Target, dUTP diphosphatase from Corynebacterium: MEVEGEAAYRPARAHTDDAGWDVRAAEDVHLKPGERALVSTGIKLGIPTGYCALALPRSGTAHKLGVTLNNAPGLIDAGYQGTVYVNLINHGDKAIVLHQGDRVAQLLIQPVTLTRMMPVDALTGTTQRGTGGHGSSGVN

Starting minibinder: GEVTRTGSAKDFDITPDTALVVSIRDKDGDIVDVAEFDDDSDEFDTFTADDDDYVRVYLVKLR

This is the structural model for those sequences.
């Protein structure tokens, strides 16, 4: 997968078998308690067809500071060629300054099934599950 | 080991429109603790850092 941007912002894994690729802030950001900001990562991704990228919070950042993503997971579709942004929110009780170059989120590269939605008036066929969803017992 | 570091709003040029944000960072650069001081802060605040941690201080605009 292609990545465009300065080497300093290149996504990286802390360990070779980690699922997430750390991304960094390309700008300083000041987050008051409850405040959110759309923060540039300074990179663009060449996400191939059949994949997406999910933007996820870093567990340490969320646990220690209360900083997470306002829309988690953030979905980045194949064919998006713009700068990758992360929508950070401060749920903590203290103001936070994230410095340019700080790791602020991680990306999970996810295979996706590309199917079509077929509108119907009613589902065809019957399955063992049928309409007996959660909370149904001994009916039908 | 524990390392105590202190700061005061009087040591910085803090105005009603600004605040001081202090970050304690680990050796990997991740923030592990924070403190904020405004122009109403008149005492030293103490924050504890491990031997390999370091402190960054930011003067930020409130408005």

All structures and outcomes here were computed from structure predictions, and none was measured in an assay.

## Round 1: R56E

Binder R56, on a strand, formed a hydrogen bond with target H99. Replacing it with glutamate left predicted affinity essentially unchanged, so the starting design remained the parent sequence. E56 only grazed H99, while binder V32 gained contact with target K64 and binder D33 lost its salt bridge to target K94. The arginine's hydrogen bond appeared dispensable.

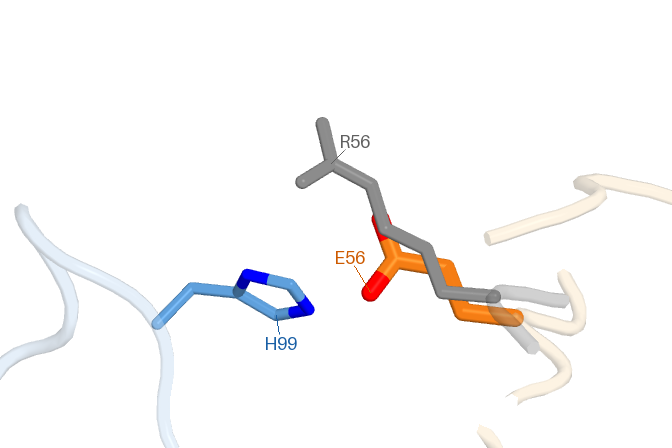
R56E beside target H99, with the old side chain in gray, the new one in orange and target residues in blue. Here and below, any dashes link polar atoms that lie close in one sampled model; some don't hold up in repeat predictions, and the text doesn't count them.

## Round 2: D50P and R56E

The R56E replacement, at the contact with target H99, was combined with D50P in a binder loop that had no stable target contact. Predicted affinity again held level, and neither was kept. Both new residues lacked persistent contacts, and the shifts at binder V32 and D33 recurred. The loop evidently tolerated proline's restricted backbone.

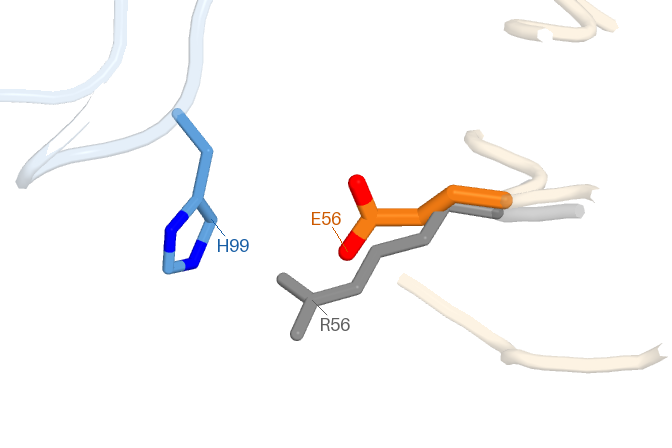
R56E with target H99.

## Round 3: V21L and E36R

Binder V21 lay against target A95 and V97, and binder E36, on the neighboring strand, brushed A95. Changing them to leucine and arginine produced a predicted loss, and the pair was discarded. The variant could not be placed reliably on the target. Leucine may have crowded a small hydrophobic site, or arginine may have been repelled by target K94.

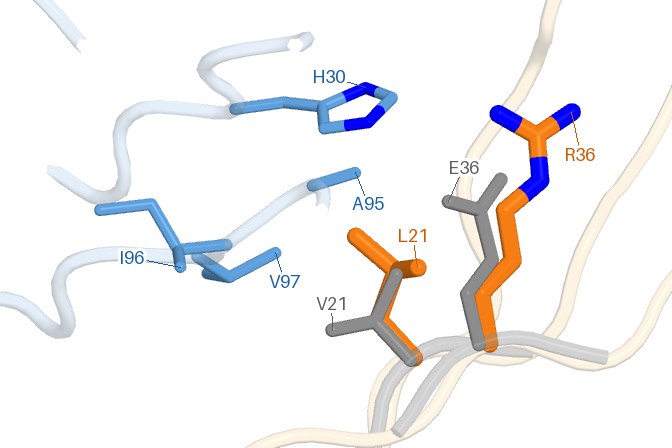
V21L and E36R with target H30, A95, I96 and V97.

## Round 4: D30I

Binder loop residue D30, which formed salt bridges with target R58 and R103, became isoleucine. Predicted affinity decreased, and D30 was retained. No dependable binding mode emerged. A hydrocarbon side chain cannot pair with arginine, so the loss of charge complementarity was a likely cause.

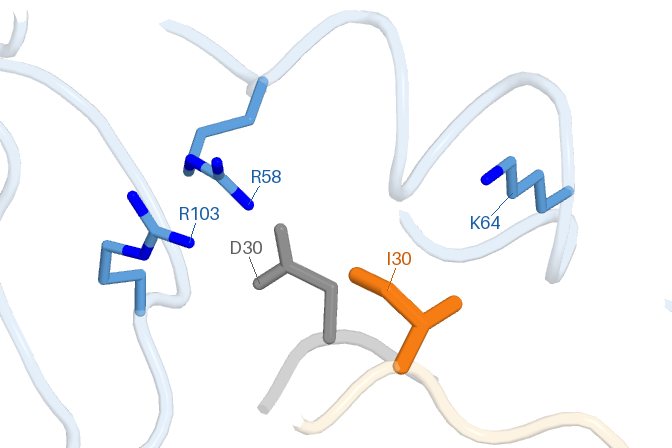
D30I with target R58, K64 and R103.

## Round 5: Y58D

Binder Y58, on the same strand as R56, rested against target V97 and H99. Its replacement with aspartate gave a large predicted gain, and this variant became the parent sequence.

D58 preserved the V97 contact and formed a hydrogen bond with H99. A short carboxylate may have suited the histidine better than a bulky ring did. Binder V32 also met target K64, and binder D33 lost its bridge to target K94, but the same shifts had brought no predicted benefit in rounds 1 and 2.

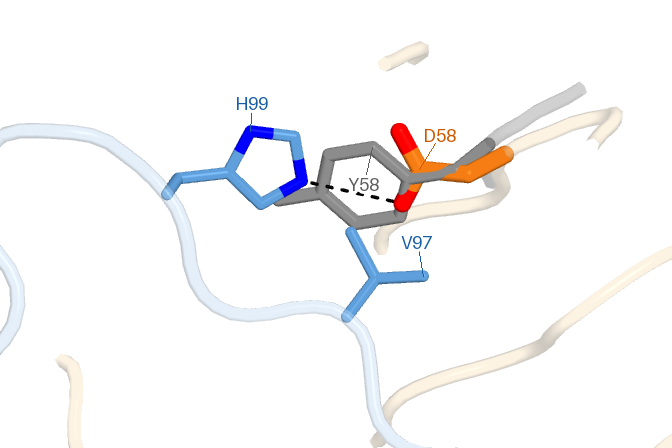
Y58D with target V97 and H99.

## Round 6: V60H and L62W

Binder V60 contacted target H30, and the backbone of binder L62, in the terminal loop, was hydrogen-bonded to target K32. With histidine and tryptophan at these positions, predicted affinity decreased sharply, and both were dropped. The modelled arrangement was too uncertain for contacts to be assigned. Either ring might have been too bulky for this edge of the interface.

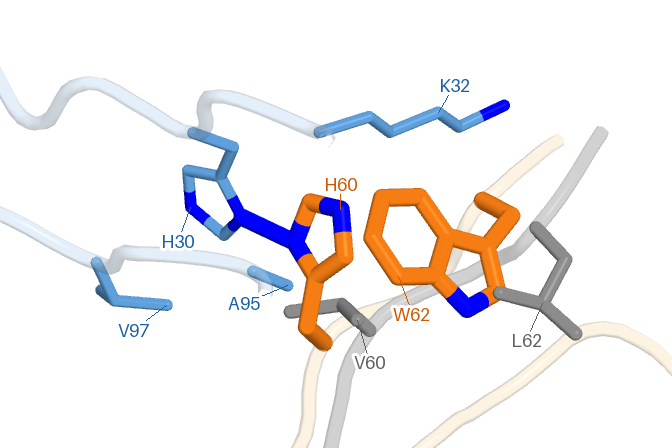
V60H and L62W with target H30, K32, A95 and V97.

## Round 7: D28N and I31L

Both replacements fell in one binder loop, where D28 made a backbone hydrogen bond to target R103 and I31 nestled against target L65. The result was a large predicted loss, so the parent sequence stood. No reliable complex was obtained. Asparagine removed a negative charge near an arginine and leucine moved a side-chain branch, but their effects could not be separated.

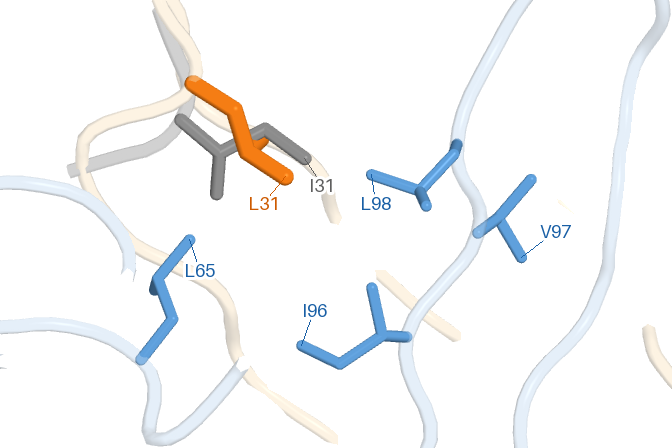
I31L with target L65, I96, V97 and L98.

## Round 8: V21I and E36M

In the parent sequence, binder V21 contacted target A95 and V97, and binder E36 formed a hydrogen bond with the A95 backbone. Isoleucine and methionine here lowered predicted affinity and were not carried forward.

I21 kept valine's contacts, whereas M36 only skimmed A95. Binder D33 regained its salt bridge to target K94. The missing hydrogen bond at position 36 was a plausible cause, although the extra bulk of I21 could also have contributed.

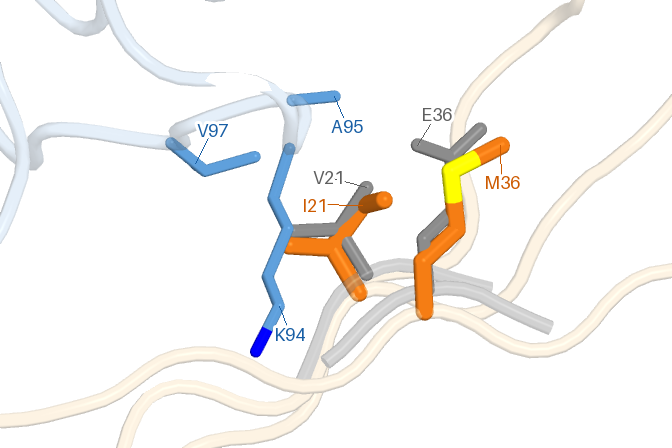
V21I and E36M with target K94, A95 and V97.

## Round 9: I31F

Binder I31, the loop residue against target helix residue L65, was replaced with phenylalanine. A steep decrease in predicted affinity followed, and isoleucine was kept. The variant's position on the target was uncertain. Since both side chains are nonpolar, the result suggested that shape mattered here, with a flat ring fitting poorly.

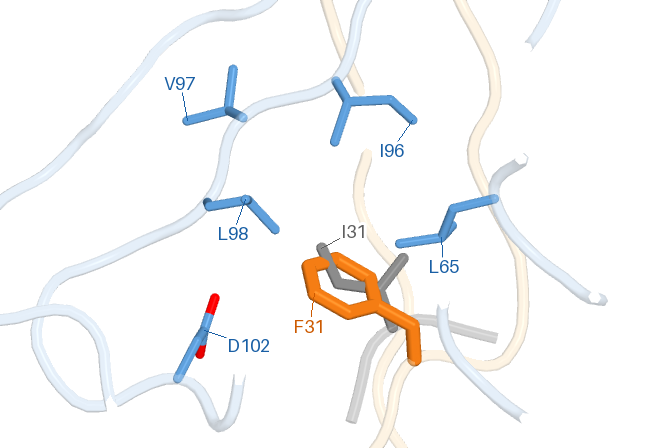
I31F with target L65, I96, V97, L98 and D102.

## Round 10: V32Y and D58Y

Binder V32 contacted target K64, while binder D58 touched target V97 and was hydrogen-bonded to H99. Placing tyrosine at both strand positions led to a predicted loss, and neither was adopted.

Y32 still met K64, and Y58 lay against V97 and H99 without the hydrogen bond. Binder V21 additionally reached target I96. Undoing the round 5 replacement probably explained the decrease, leaving the effect of Y32 unresolved.

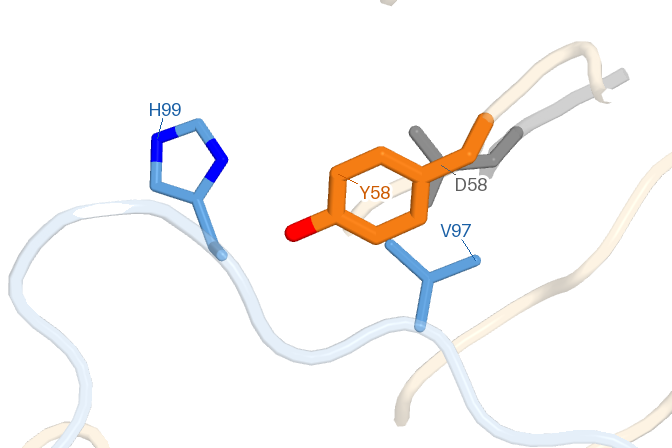
D58Y with target V97 and H99.

## Round 11: G1Q

The binder's N-terminal G1, in marginal contact with target H99, became glutamine. There was no appreciable change in predicted affinity, and the parent sequence was retained. Q1 also made only a glancing contact, so the added amide apparently found no useful partner.

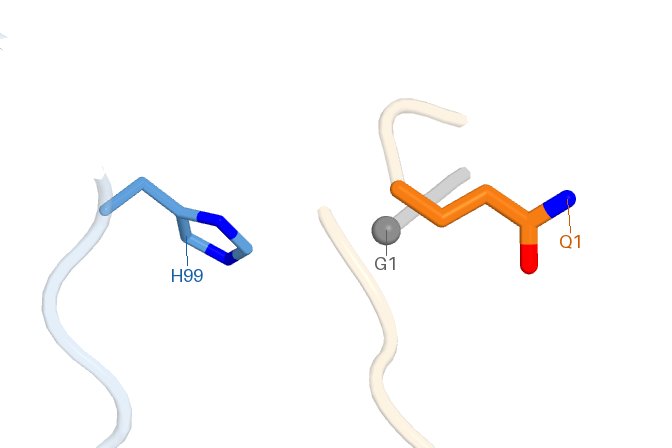
G1Q with target H99.

## Round 12: E36P

Binder strand residue E36, hydrogen-bonded to the backbone of target A95, was changed to proline. This caused a large predicted loss and was rejected. No binding mode could be trusted. Proline lacks both a carboxylate and a backbone NH, so it probably removed the hydrogen bond and may also have distorted the strand.

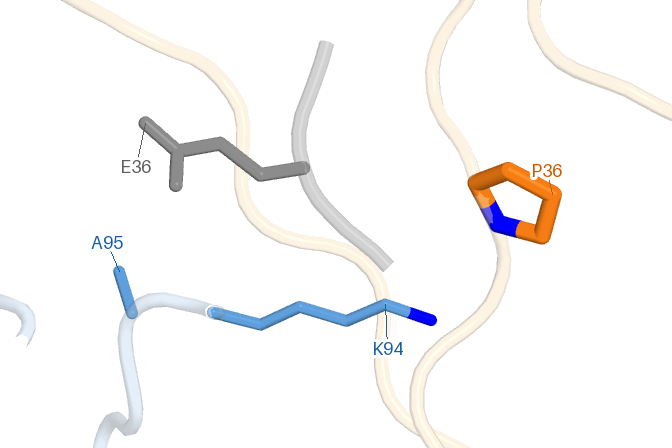
E36P, with the variant laid onto the parent sequence's pose, beside target K94 and A95.

## Round 13: I31V

Binder I31, in contact with target L65, was shortened by a methylene group to valine. Predicted affinity fell markedly, and I31 stayed. V31 still touched L65, so the contacts alone did not explain the loss. Taken with round 9, the result suggested a close steric fit that valine underfilled and phenylalanine overfilled.

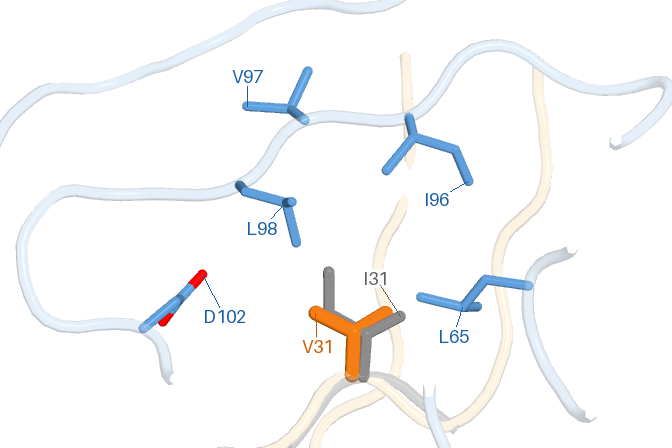
I31V with target L65, I96, V97, L98 and D102.

## Round 14: A19Q and K61P

Binder A19 had no stable target contact, and binder K61 lightly touched target H30 and K32. With glutamine and proline at these strand positions, predicted affinity increased, and both entered the parent sequence.

Q19 grazed target A95, P61 retained lysine's light contacts, and binder E36 gained contact with target K94. Binder V34 lost touch with target I96, and binder L62 lost its backbone hydrogen bond to target K32. These changes did not clearly account for the gain. Removing a positive charge near K32 may have helped, but neither replacement was tested alone.

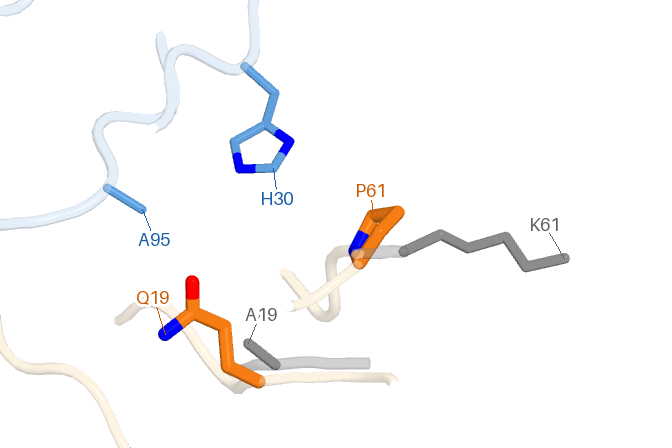
K61P and A19Q with target H30 and A95.

## Round 15: V21A and D30Q

Binder V21, against target A95 and V97, became alanine, and binder D30, paired with target R58 and R103, became glutamine. The predicted loss was large, and the pair was set aside.

A21 scarcely reached V97, while Q30 exchanged the salt bridges for hydrogen bonds to target R58 and T61. Binder V34 gained contacts with target L65 and I96 but lost its backbone hydrogen bond to K94. Reduced hydrophobic packing and the missing charge could each have contributed, the latter in keeping with round 4.

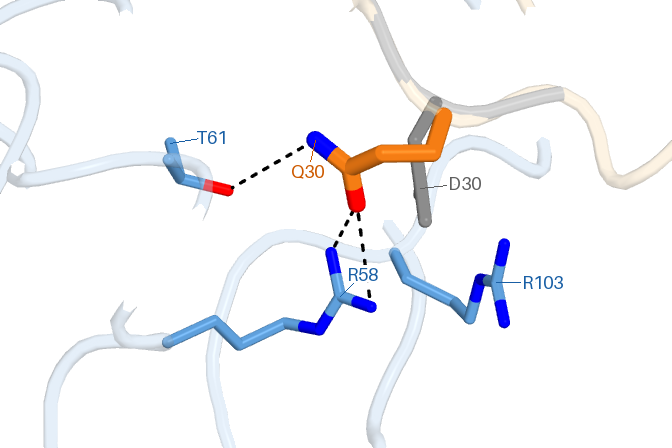
D30Q with target R58, T61 and R103.

## Round 16: I31V and E36K

Binder I31 contacted target L65, and binder E36 lay along target K94 while hydrogen-bonding to the A95 backbone. Valine and lysine at these positions greatly decreased predicted affinity, and neither was kept.

V31 touched target L65 and L98. K36 remained against K94, bringing like charges together, and lost the A95 hydrogen bond. The backbone hydrogen bond from binder D28 to target R103 also disappeared. Because I31V alone had produced a large predicted loss, the lysine's share was unclear.

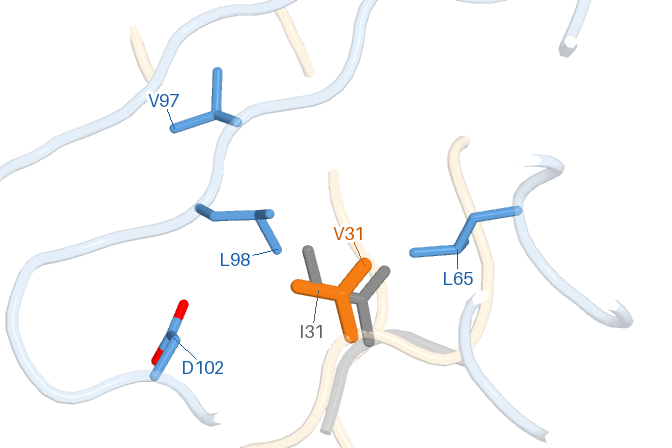
I31V with target L65, V97, L98 and D102.

## Round 17: D58F and V60N

Binder D58 engaged target V97 and H99, and binder V60 leaned on target H30. Their replacement with phenylalanine and asparagine brought a severe predicted loss, leaving the parent sequence in place. The complex could not be modelled with confidence. Phenylalanine cannot reproduce aspartate's hydrogen bond, and asparagine made a nonpolar contact site polar, so either could have been responsible.

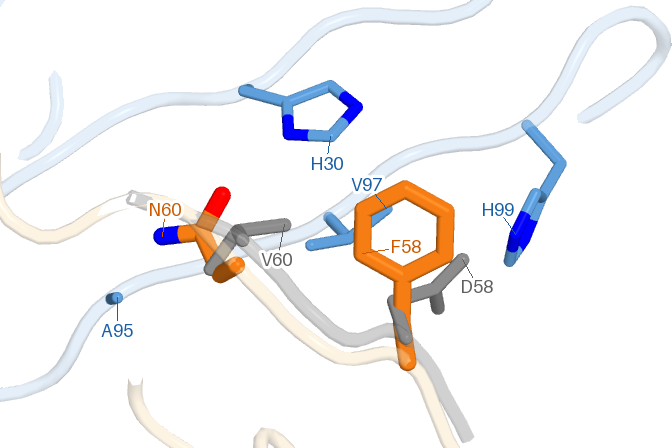
D58F and V60N with target H30, A95, V97 and H99.

## Round 18: D50P

Binder loop residue D50, which had no persistent target contact, was replaced with proline, this time alone. Predicted affinity stayed about the same, and the replacement was not adopted. P50 likewise stayed clear of the target, consistent with round 2.

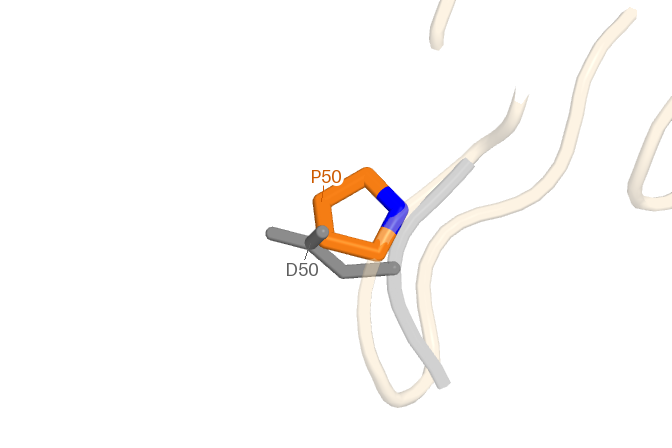
D50P, with no target residue close enough to be drawn.

## Round 19: F12Y and R56T

Binder F12 sat in a loop without stable target contacts, while binder R56 lay against target H99 and formed a hydrogen bond with it. Tyrosine and threonine at these positions yielded a predicted gain, and both were kept.

Y12 made no lasting target contact. T56 touched H99 without the hydrogen bond, and binder D58 added packing against H99. Threonine, which is compact and favors strands, may have let D58 settle closer, although an indirect effect of Y12 could not be excluded.

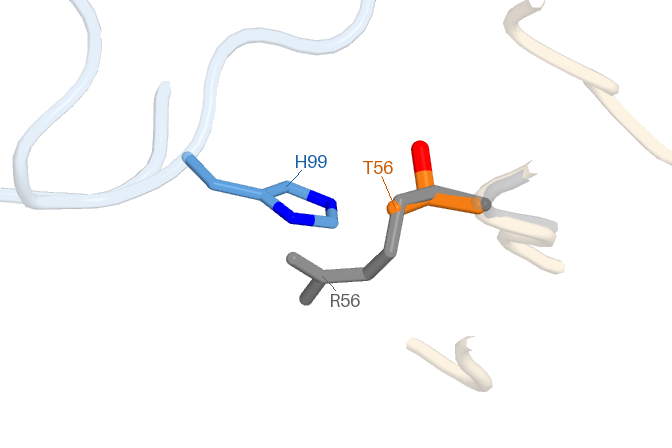
R56T with target H99.

## Final design and target preferences

The best design carried F12Y, A19Q, R56T, Y58D and K61P. Its interface was modelled with confidence, and its predicted affinity was far higher than that of the starting design.

Final sequence: GEVTRTGSAKDYDITPDTQLVVSIRDKDGDIVDVAEFDDDSDEFDTFTADDDDYVTVDLVPLR

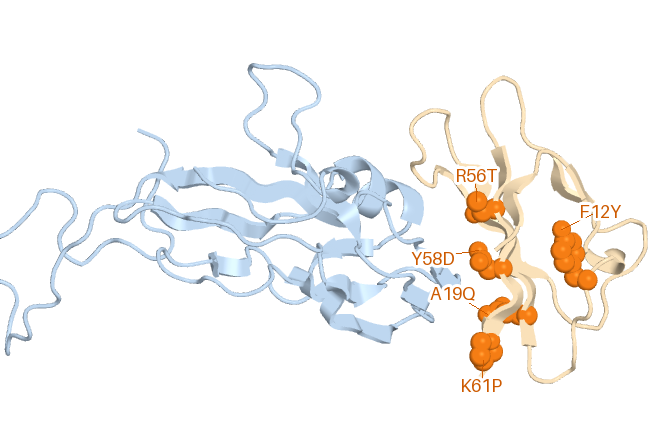
The final complex, with the target in pale blue, the binder in pale orange and side chains that differ from the start as orange spheres.

The predictions favored closely fitted aliphatic residues alongside well-placed acidic ones. The clearest single-replacement evidence supported isoleucine at binder position 31 against target L65, aspartate at 30 between target R58 and R103, and aspartate at 58 beside target H99. Glutamate was preferred at binder position 36, by target K94 and A95. Valine appeared suitable at 21, against target A95 and V97, and at 60, against target H30, although these were varied only in pairs.

In the final model, the binder also used R25 in a salt bridge with target D102 and a hydrogen bond to the V97 backbone, V32 against target K64, and T56 against target H99. Backbone hydrogen bonds linked binder D28, V34 and R63 to target R103, K94 and K32, respectively.

The predictions argued against resizing binder I31, neutralizing D30, placing an aromatic ring at 58 or introducing proline at 36. The replacements tried at binder positions 1 and 50, at or beyond the edge of the interface, made little predicted difference.